# Shaping a three-helix contact surface on a thioesterase domain

## The surface and the two chains

The binder covered a strip of the target made of three neighboring pieces: a short stretch near the start of the chain, an adjoining strand, and a greasy loop that follows a helix. The target was a thioesterase domain-containing protein from Halieaceae, and the binder was a small helical protein. Nothing was measured at the bench: the structures were computed, and each effect was called from a structure prediction model's own score for the interface. Whether any of these designs truly binds is unknown.

Target sequence: MTGRKKQGHFSALNITLVDCGDDWAEMSLTPTAALIGDPSTGALHSGPITTLLDSALGIAASVALPRLGFAPTIDLRVDHLRMANVNEPLIARGEVIRITRNVLFAKGSVRQGDVEIAHAVGNFVRLSDDVLAMAEAHIKQQLDTMENSDES

Starting binder sequence: HEKSPEEIARERIKVLPEILKYLERDPDIISEKEREQLIDRLIELMIELVKYMKNSEDDEINREIKKRYFKLLIFLYKNDHEKAEEFFFFVFFN

Modelled complex:
């Protein structure tokens, strides 16, 4: 299940939630030398920056819903504007710009100090409580079936 | 007079930020062990609030519970990254 692997990936990246409001979230990543992608320049890998943006926009989508709920990413488009370095934290801010029946639209950016490193737009699934409940029940049924069978 | 589940939830919504404010302002008042026990109790109270929210159709109360969840999560990231991650994913997967 990708959810638990993604949790371990967040721990390795040291991504934290810093603040949030009714339709926005601010997240931080503290770089380490392990995240340097180009030793000659000291530039960080772009993957951690994308993960940080996905997290900030996704949490913004979650806070914007009336109940606590998961809003899976449909797509995320990132424009990498400048190289990031190891010496300063990366701060991402995501915010919801539109909520439709089935989709939340969000945007965000990452900065180091006053310098914008990247920005993104993304779309997130709006799941109803009924759909979430059915999905949870289906997953539990599949897990119970697997536990009761030794045959593969 | 026993309090209704809604009254209990509203009291917890009010008290949780005050306890967090206490923990943030004065780290030397209580021992590290007592601090961890109080943090564990706050997590327990928040889990009970999330359970209440799952059966509640009151959007106002549900938004307040959600706000407390994210405030506690932000506090946990400042104070115990491992607990923050466990708490975040426990709520979504239970």
């Amino acid at each position: 299940m990708t959810g638990r692997k993604k949790q371990g990936h967040f721990s390795a990246l040291n991504i934290t939630l810093v603040d949030c409001g009714d339709d926005w979230a601010e997240m931080s990543l503290t770089p380490t030398a392990a995240l340097i992608g180009d030793p000659s320049t000291g530039a960080l890998h772009s993957g951690p920056i994308t993960t940080l943006l996905d997290s900030a926009l996704g949490i913004a989508a979650s806070v914007a819903l009336p109940r606590l709920g998961f809003a899976p990413t449909i797509d995320l488009r990132v424009d990498h504007l400048r190289m990031a370095n190891v010496n300063e934290p990366l701060i991402a801010r995501g915010e919801v710009i539109r909520i439709t029946r089935n989709v939340l639209f969000a945007k965000g950016s990452v900065r180091q100090g006053d310098v914008e490193i990247a920005h993104a737009v993304g779309n997130f699934v709006r799941l109803s409580d009924d759909v979430l409940a059915m999905a949870e029940a289906h997953i539990k049924q599949q897990l119970d079936t697997m536990e009761n069978s030794d045959e593969s | 007079h026993e309090k209704s589940p809604e009254e209990i939830a509203r009291e917890r919504i009010k008290v949780l930020p005050e306890i967090l404010k206490y923990l943030e302002r004065d780290p030397d008042i209580i021992s590290e062990k007592e601090r961890e026990q109080l943090i564990d109790r706050l997590i327990e109270l928040m889990i009970e609030l999330v359970k209440y929210m799952k059966n509640s159709e009151d959007d106002e109360i549900n938004r307040e519970i959600k706000k407390r969840y994210f405030k506690l999560l932000i506090f946990l990231y400042k104070n115990d990254h491992e607990k923050a991650e466990e708490f975040f994913f426990f709520v979504f997967f239970n």

In the starting model, the binder's third helix did most of the work. Its Phe70, Leu73, Ile74 and Tyr77 lay along the target strand from Thr16 to Cys20, while Arg63, Lys66 and Lys67 met the target around Val63 to Leu68 and at Asp22. The binder's fourth helix reached the target's Gln7, Ser11, Asn14 and Ile59. This starting design was the first baseline. Each mutant below changed the baseline of its moment, and replaced it only when the predicted effect was positive.

## The third helix beside the target's loop

The first mutant combined K66P and Y77F. Binder Lys66 used its side chain to hydrogen bond to the backbone of the target's Val63 and Leu65, and it also lay against Val63 and Leu68. Binder Tyr77 rested on the target's Thr16 and Leu17. K66P put a rigid ring inside a helix, and Y77F removed only a hydroxyl. The predicted effect was negative, and the baseline stayed. The model did not settle on a placement for the mutant, so no new contacts could be read. Proline generally disturbs the middle of a helix, which may have contributed, but the pair was never separated.

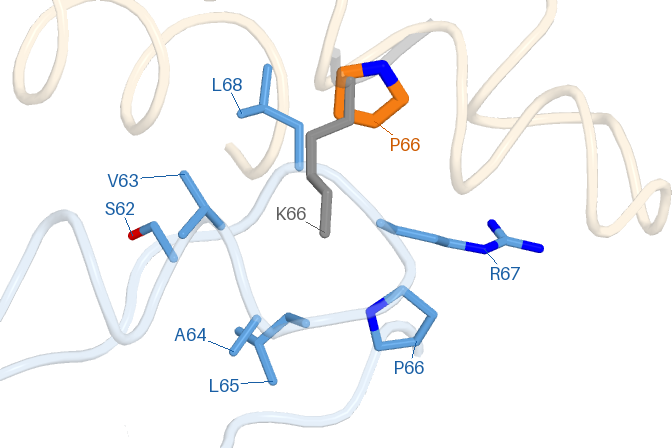
Close-up of K66P laid onto the earlier design's pose, with the old side chain in gray, the new one in orange and the target's Ser62 to Leu68 in blue. Each close-up shows one of several predicted models, with close polar atoms joined by dashes; some don't hold up in repeat predictions, and the text doesn't count them.

The second mutant paired K66L with I74M. Lys66 had the same contacts as before, and binder Ile74 sat against the target's Leu17, Val18 and Asp19. One mutation exchanged a charged chain for a greasy one; the other exchanged a compact greasy chain for a longer, more flexible one. This time the predicted effect was strongly negative, so the baseline was kept. With no reliable placement to inspect, the contacts did not show which mutation did the damage.

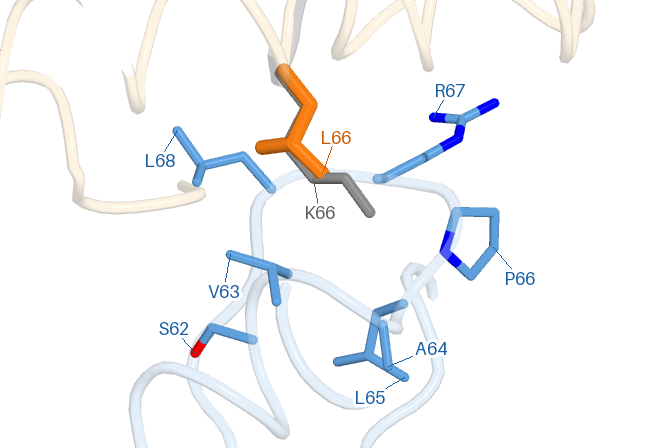
Close-up of K66L laid onto the earlier design's pose, with the target's Ser62 to Leu68.

K66A came next, together with F89N. Alanine cut Lys66 back to a stub, removing the means of bonding to the loop's backbone. On the fourth helix, binder Phe89 lay against the target's Gln7, and asparagine replaced its ring with a small polar group. The model predicted a negative effect, and the baseline did not change. The new interface was again too uncertain to read, and either loss could have been responsible.

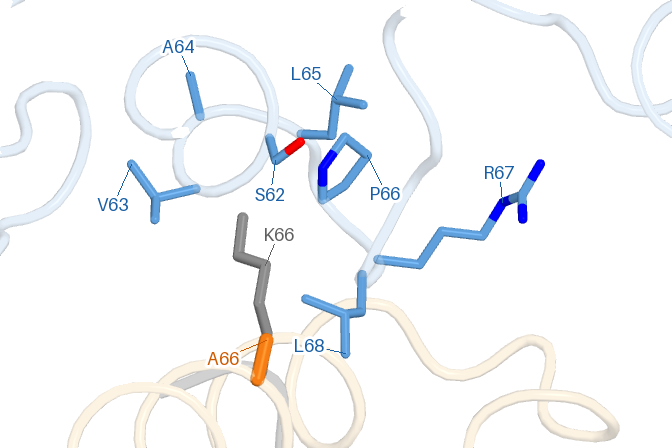
Close-up of K66A, with the target's Ser62 to Leu68.

## The fourth helix and the chain's end

The next mutant carried a single mutation, N94Q, at the last residue of the binder. Asn94 had no steady contact with the target, and glutamine kept the same amide group on a slightly longer chain. The predicted effect was neutral, so the baseline remained. Gln94 found no steady contact either. Binder Glu85 lost its hydrogen bond to the backbone of the target's Ser11, yet the prediction hardly moved. A likely reason is that the mutation was mild and lay off the main contact surface.

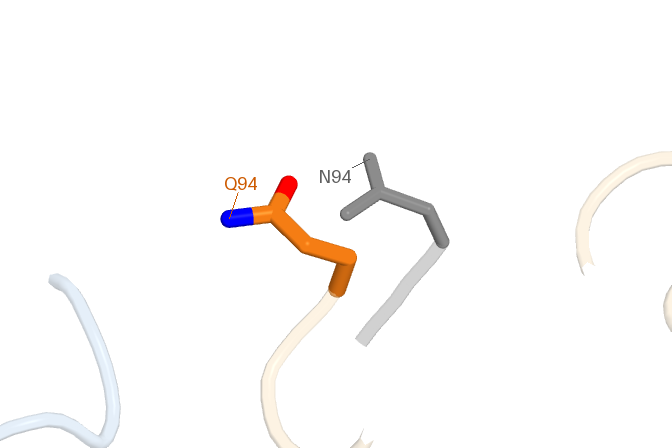
Close-up of N94Q, where no target residue is close enough to be drawn.

E85D tested that fourth-helix contact directly. Binder Glu85 packed against the target's Ser11 and hydrogen bonded both to that residue and to its backbone. Aspartate kept the negative charge but was shorter. No clear predicted effect appeared in either direction, and the baseline was retained. Asp85 still hydrogen bonded to Ser11, though without the backbone bond or the packing, while binder Phe88 came to rest on the target's Phe10. Keeping the acidic group probably preserved enough of the interaction.

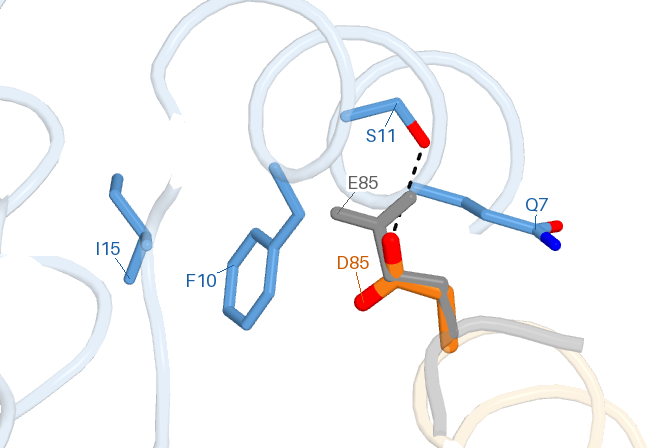
Close-up of E85D, with the target's Gln7, Phe10, Ser11 and Ile15.

## The third helix along the target's strand

The following mutant joined F70M to I74L. Binder Phe70 lay on the target's Cys20, Val63 and Leu68, next to the patch of Leu17, Val18 and Asp19 covered by Ile74. Both mutations kept the side chains hydrophobic but changed their shapes. The predicted effect was negative, leaving the baseline in place. The model gave no dependable new contacts. Methionine lacks the aromatic ring of phenylalanine, a possible cause, but I74L could have contributed as well.

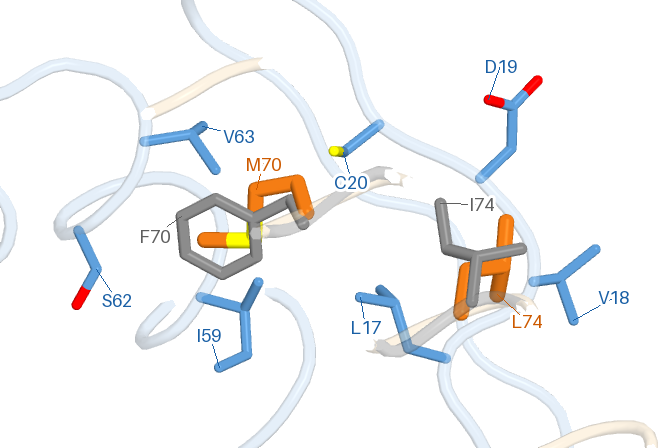
Close-up of F70M and I74L laid onto the earlier design's pose, with the target's Leu17 to Cys20, Ile59, Ser62 and Val63.

Y77D and E85D were then made together. Tyr77 covered the target's Thr16 and Leu17 with its ring, and Glu85 held its contacts with Ser11. The result was a large negative predicted effect, and the baseline stood. No trustworthy placement emerged. Because E85D alone had been neutral on this same baseline, suspicion fell mainly on Y77D: a small charged group is a poor substitute for an aromatic ring against a leucine. The two mutations might still have interacted.

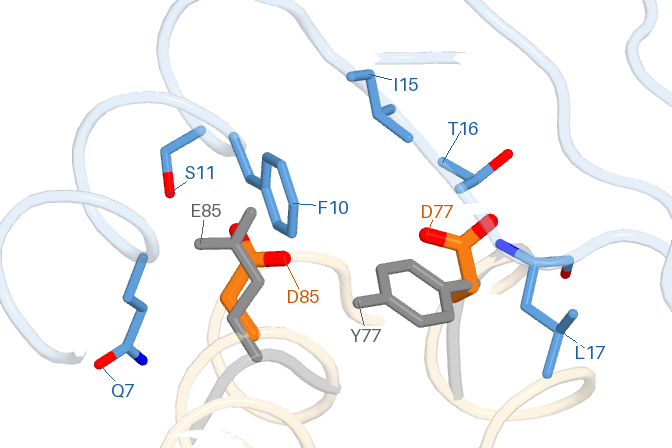
Close-up of Y77D and E85D laid onto the earlier design's pose, with the target's Gln7, Phe10, Ser11, Ile15, Thr16 and Leu17.

F70I returned to Phe70 with no companion mutation. The residue still lay against the target's Cys20, Val63 and Leu68, and isoleucine offered a greasy but smaller, non-aromatic replacement. The model again called the effect negative, and the baseline was unchanged. New contacts could not be assigned with confidence, but this mutant isolated the position. Hydrophobicity alone was evidently not enough in the prediction, and the lost aromatic bulk is the likely reason.

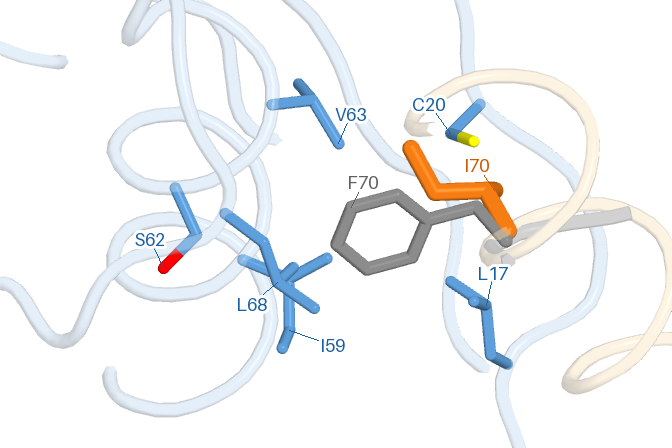
Close-up of F70I laid onto the earlier design's pose, with the target's Leu17, Cys20, Ile59, Ser62, Val63 and Leu68.

K66S was also made alone. It replaced the long, charged Lys66, with its hydrogen bonds to the backbone of Val63 and Leu65, by a small polar residue. The predicted effect was positive, and the mutant became the new baseline, carrying Ser66 forward. Ser66 packed only on the target's Leu68. Around it, binder Met53 gained packing on the target's Arg67, and binder Arg63 gained both a salt bridge with Asp22 and a hydrogen bond to that residue's backbone. The smaller side chain may have let its neighbors settle closer, which would outweigh the bonds lost with lysine.

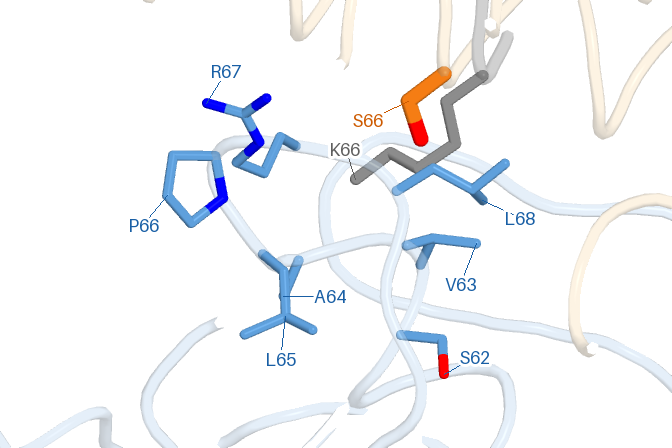
Close-up of K66S, with the target's Ser62 to Leu68.

I74M appeared again, now alongside F93T. Ile74 kept its place over the target's Leu17, Val18 and Asp19, whereas binder Phe93, near the chain's end, had no steady contact. The predicted effect was strongly negative, and the baseline with Ser66 was kept. The interface was not resolved well enough to list new contacts. Methionine's longer, more flexible chain may have suited this patch poorly, but F93T shared the result.

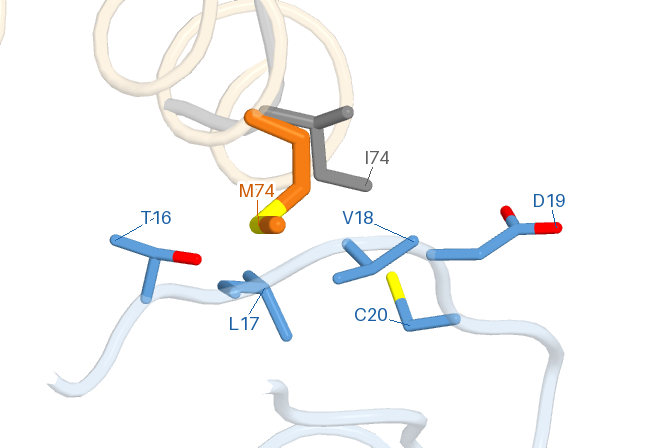
Close-up of I74M laid onto the earlier design's pose, with the target's Thr16 to Cys20.

R63Y altered one of the busiest residues in the interface. Binder Arg63 formed a salt bridge with the target's Asp22, hydrogen bonded to the backbone of Asp22, Val63, Ala64 and Leu65, and packed on Pro66. Tyrosine was bulky too, but uncharged. A large negative effect was predicted, and the baseline did not move. The new contacts stayed unclear. As the only mutation present, R63Y accounted for the drop, most simply through losing the positive charge that faced Asp22.

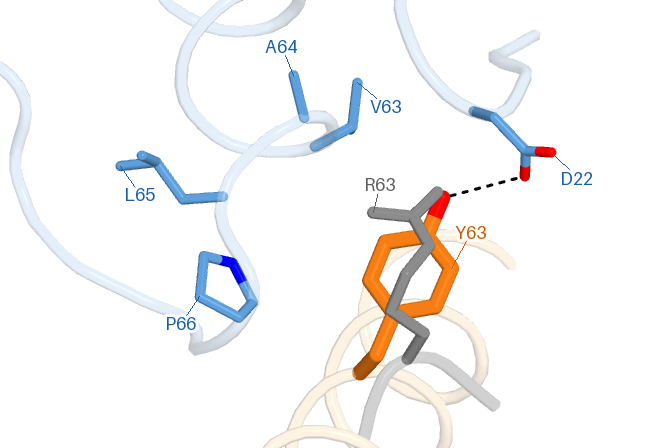
Close-up of R63Y, with the target's Asp22 and Val63 to Pro66.

N62V and Y77I formed the next mutant. Binder Asn62 packed on the target's Arg67, and Tyr77 still covered Thr16 and Leu17. Valine removed a polar group at one site, while isoleucine removed an aromatic ring at the other. Once more the predicted effect was negative, and large, so the baseline held. The model left the new placement unsettled. The missing ring at position 77 may have mattered, but the contribution of N62V could not be set apart.

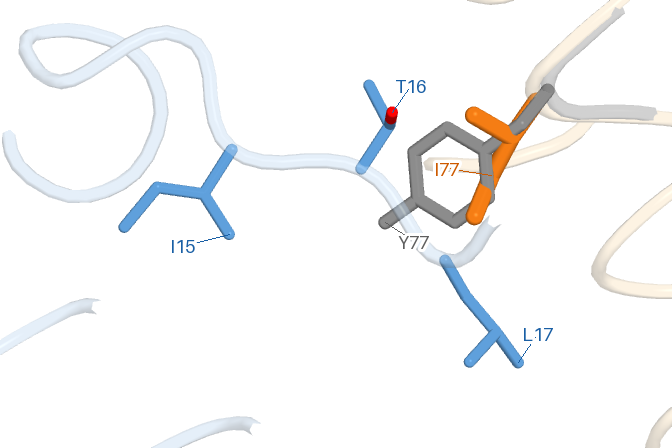
Close-up of Y77I laid onto the earlier design's pose, with the target's Ile15, Thr16 and Leu17.

S4T and I74V followed. Binder Ser4 had no steady contact with the target, and Ile74 lay on Leu17, Val18 and Asp19. Each mutation was small: one added a methyl group and the other removed one. The predicted effect was positive, so Thr4 and Val74 joined the baseline. Val74 touched the same target residues as isoleucine had, and Thr4 still touched none. Elsewhere, binder Lys71 gained a salt bridge with Asp19 and a hydrogen bond to the backbone of Cys20, Ser66 gained packing on Arg67, and Phe70 lost its contact with Cys20. The slimmer Val74 may have made room for Lys71, though the pair was not split.

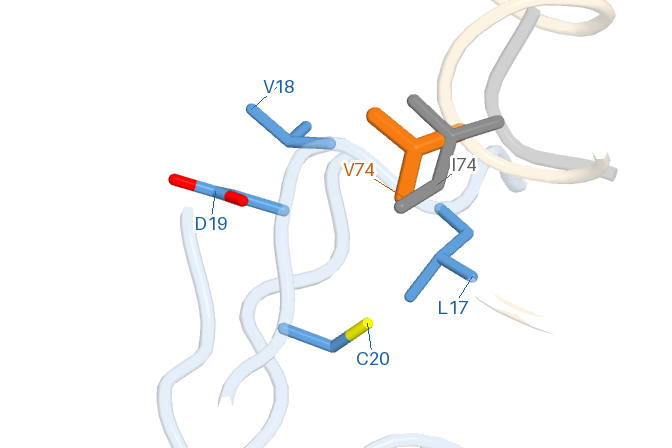
Close-up of I74V, with the target's Leu17 to Cys20.

Y77Q was combined with F89T. Tyr77 still lay on the target's Thr16 and Leu17, and binder Phe89 now packed on Gln7 and Phe10. Both mutations replaced a ring with a smaller polar side chain. The model predicted a strongly negative effect, and the baseline was preserved. It offered no firm new contacts. Losing aromatic cover over greasy target residues is a plausible cause, shared between the two sites.

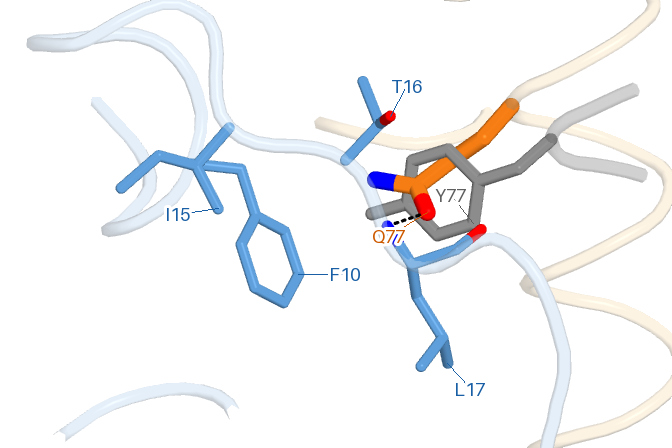
Close-up of Y77Q, with the target's Phe10, Ile15, Thr16 and Leu17.

## The polar rim

H81K changed a fourth-helix residue at the edge of the interface. Binder His81 packed on the target's Thr16, and lysine offered a longer, more flexible chain with a positive charge. The predicted effect was positive, and Lys81 was carried into the new baseline. It kept the contact with Thr16 while packing on and hydrogen bonding to the target's Asn14. The longer polar chain probably reached Asn14 more easily.

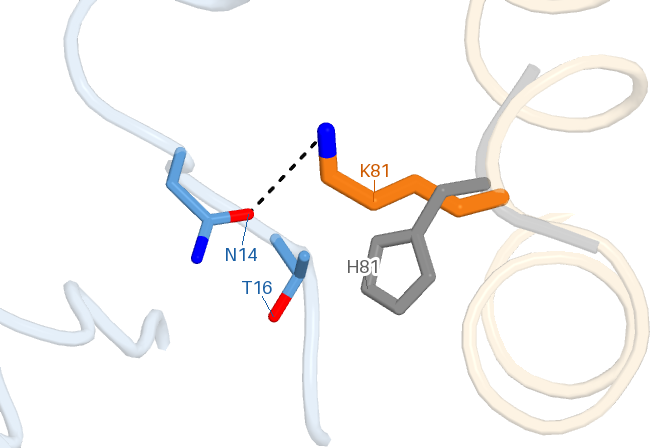
Close-up of H81K, with the target's Asn14 and Thr16.

N55D placed a negative charge at the end of the second helix, where Asn55 had no steady contact. The predicted effect was close to zero, and the baseline was left alone. Asp55 made no steady contact either, which fits a position that faced away from the interaction.

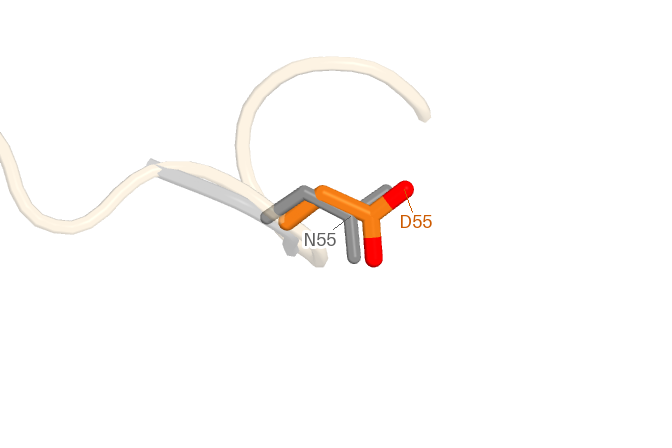
Close-up of N55D, where no target residue is close enough to be drawn.

N55D was then repeated with D59E. Binder Asp59, at the start of the third helix, only grazed the target's Pro66, and glutamate kept its charge on a longer chain. Again the model saw essentially no effect, and the baseline persisted. Glu59 grazed Pro66 just as lightly, so the extra length apparently gained nothing.

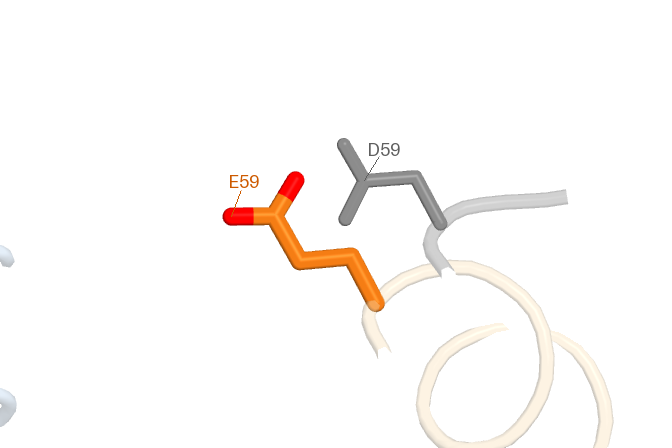
Close-up of D59E, where no target residue is close enough to be drawn.

## The second helix and the tip of the fourth

K54L and F89N were made together. Binder Lys54 came only marginally near the target's Arg67, another positively charged residue, while Phe89 packed on Lys6, Gln7 and Phe10. Leucine exchanged charge for grease, and asparagine exchanged a ring for a small polar group. The predicted effect was positive and large, and both mutations entered the baseline. Leu54 packed on the target's Ile139 and Lys140, and the backbone of Asn89 hydrogen bonded to His138. Nearby, binder Ile47 reached Met146, and Lys51 packed on Leu143 and formed a salt bridge with Glu147. Some loop contacts were lost: Phe92 left Gly69, and Phe93 left Gly3. Leucine's hydrophobicity suited Ile139, but the gain belonged to the pair.

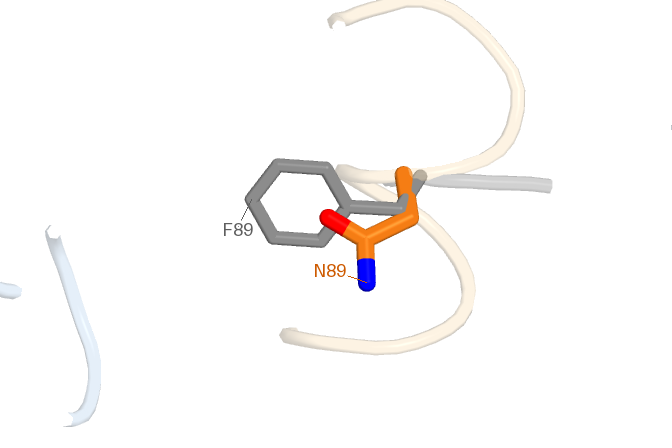
Close-up of F89N, with the old binder laid onto the new pose and no target residue close enough to be drawn.

That mutant was the best design overall, with a large predicted improvement over the start. It carried S4T, K54L, K66S, I74V, H81K and F89N.

Final binder sequence: HEKTPEEIARERIKVLPEILKYLERDPDIISEKEREQLIDRLIELMIELVKYMLNSEDDEINREISKRYFKLLVFLYKNDKEKAEEFFNFVFFN

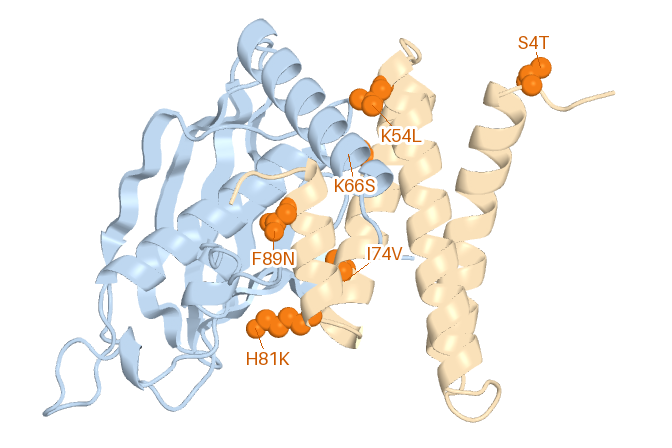
The whole final complex, with the target in pale blue, the binder in pale orange and the side chains that differ from the start as orange spheres.

## What this target wants from a binder

The predictions favored a third helix with a firm hydrophobic face and a positive charge at its edge. Position 70 wanted phenylalanine over the target's Val63 and Leu68: isoleucine alone was worse, and methionine fared no better in a pair. Position 77 favored tyrosine against Thr16 and Leu17. Every replacement tried there did worse, though always in company. Position 74 accepted valine in a successful pair, while leucine and methionine appeared only in poorer ones. Position 63 needed arginine near Asp22, and tyrosine there is best avoided.

Position 66 favored a small polar serine over lysine. Proline, leucine and alanine all came with other mutations, so their own effects stayed uncertain. Lysine suited position 81, where it met Asn14 and Thr16, and position 85 tolerated either acidic residue near Ser11.

The target's helix from His138 to Glu147 rewarded a broader footprint. There the predictions favored leucine at position 54, supported by Ile47, Lys51 and Phe90, although the last three were never mutated. Asparagine at position 89 was favorable only alongside that leucine; with K66A, on the starting design, the outcome had been poor. Positions 55, 59 and 94 changed little with the conservative or off-surface mutations tried, so they offered less leverage than the hydrophobic core and its charged rim.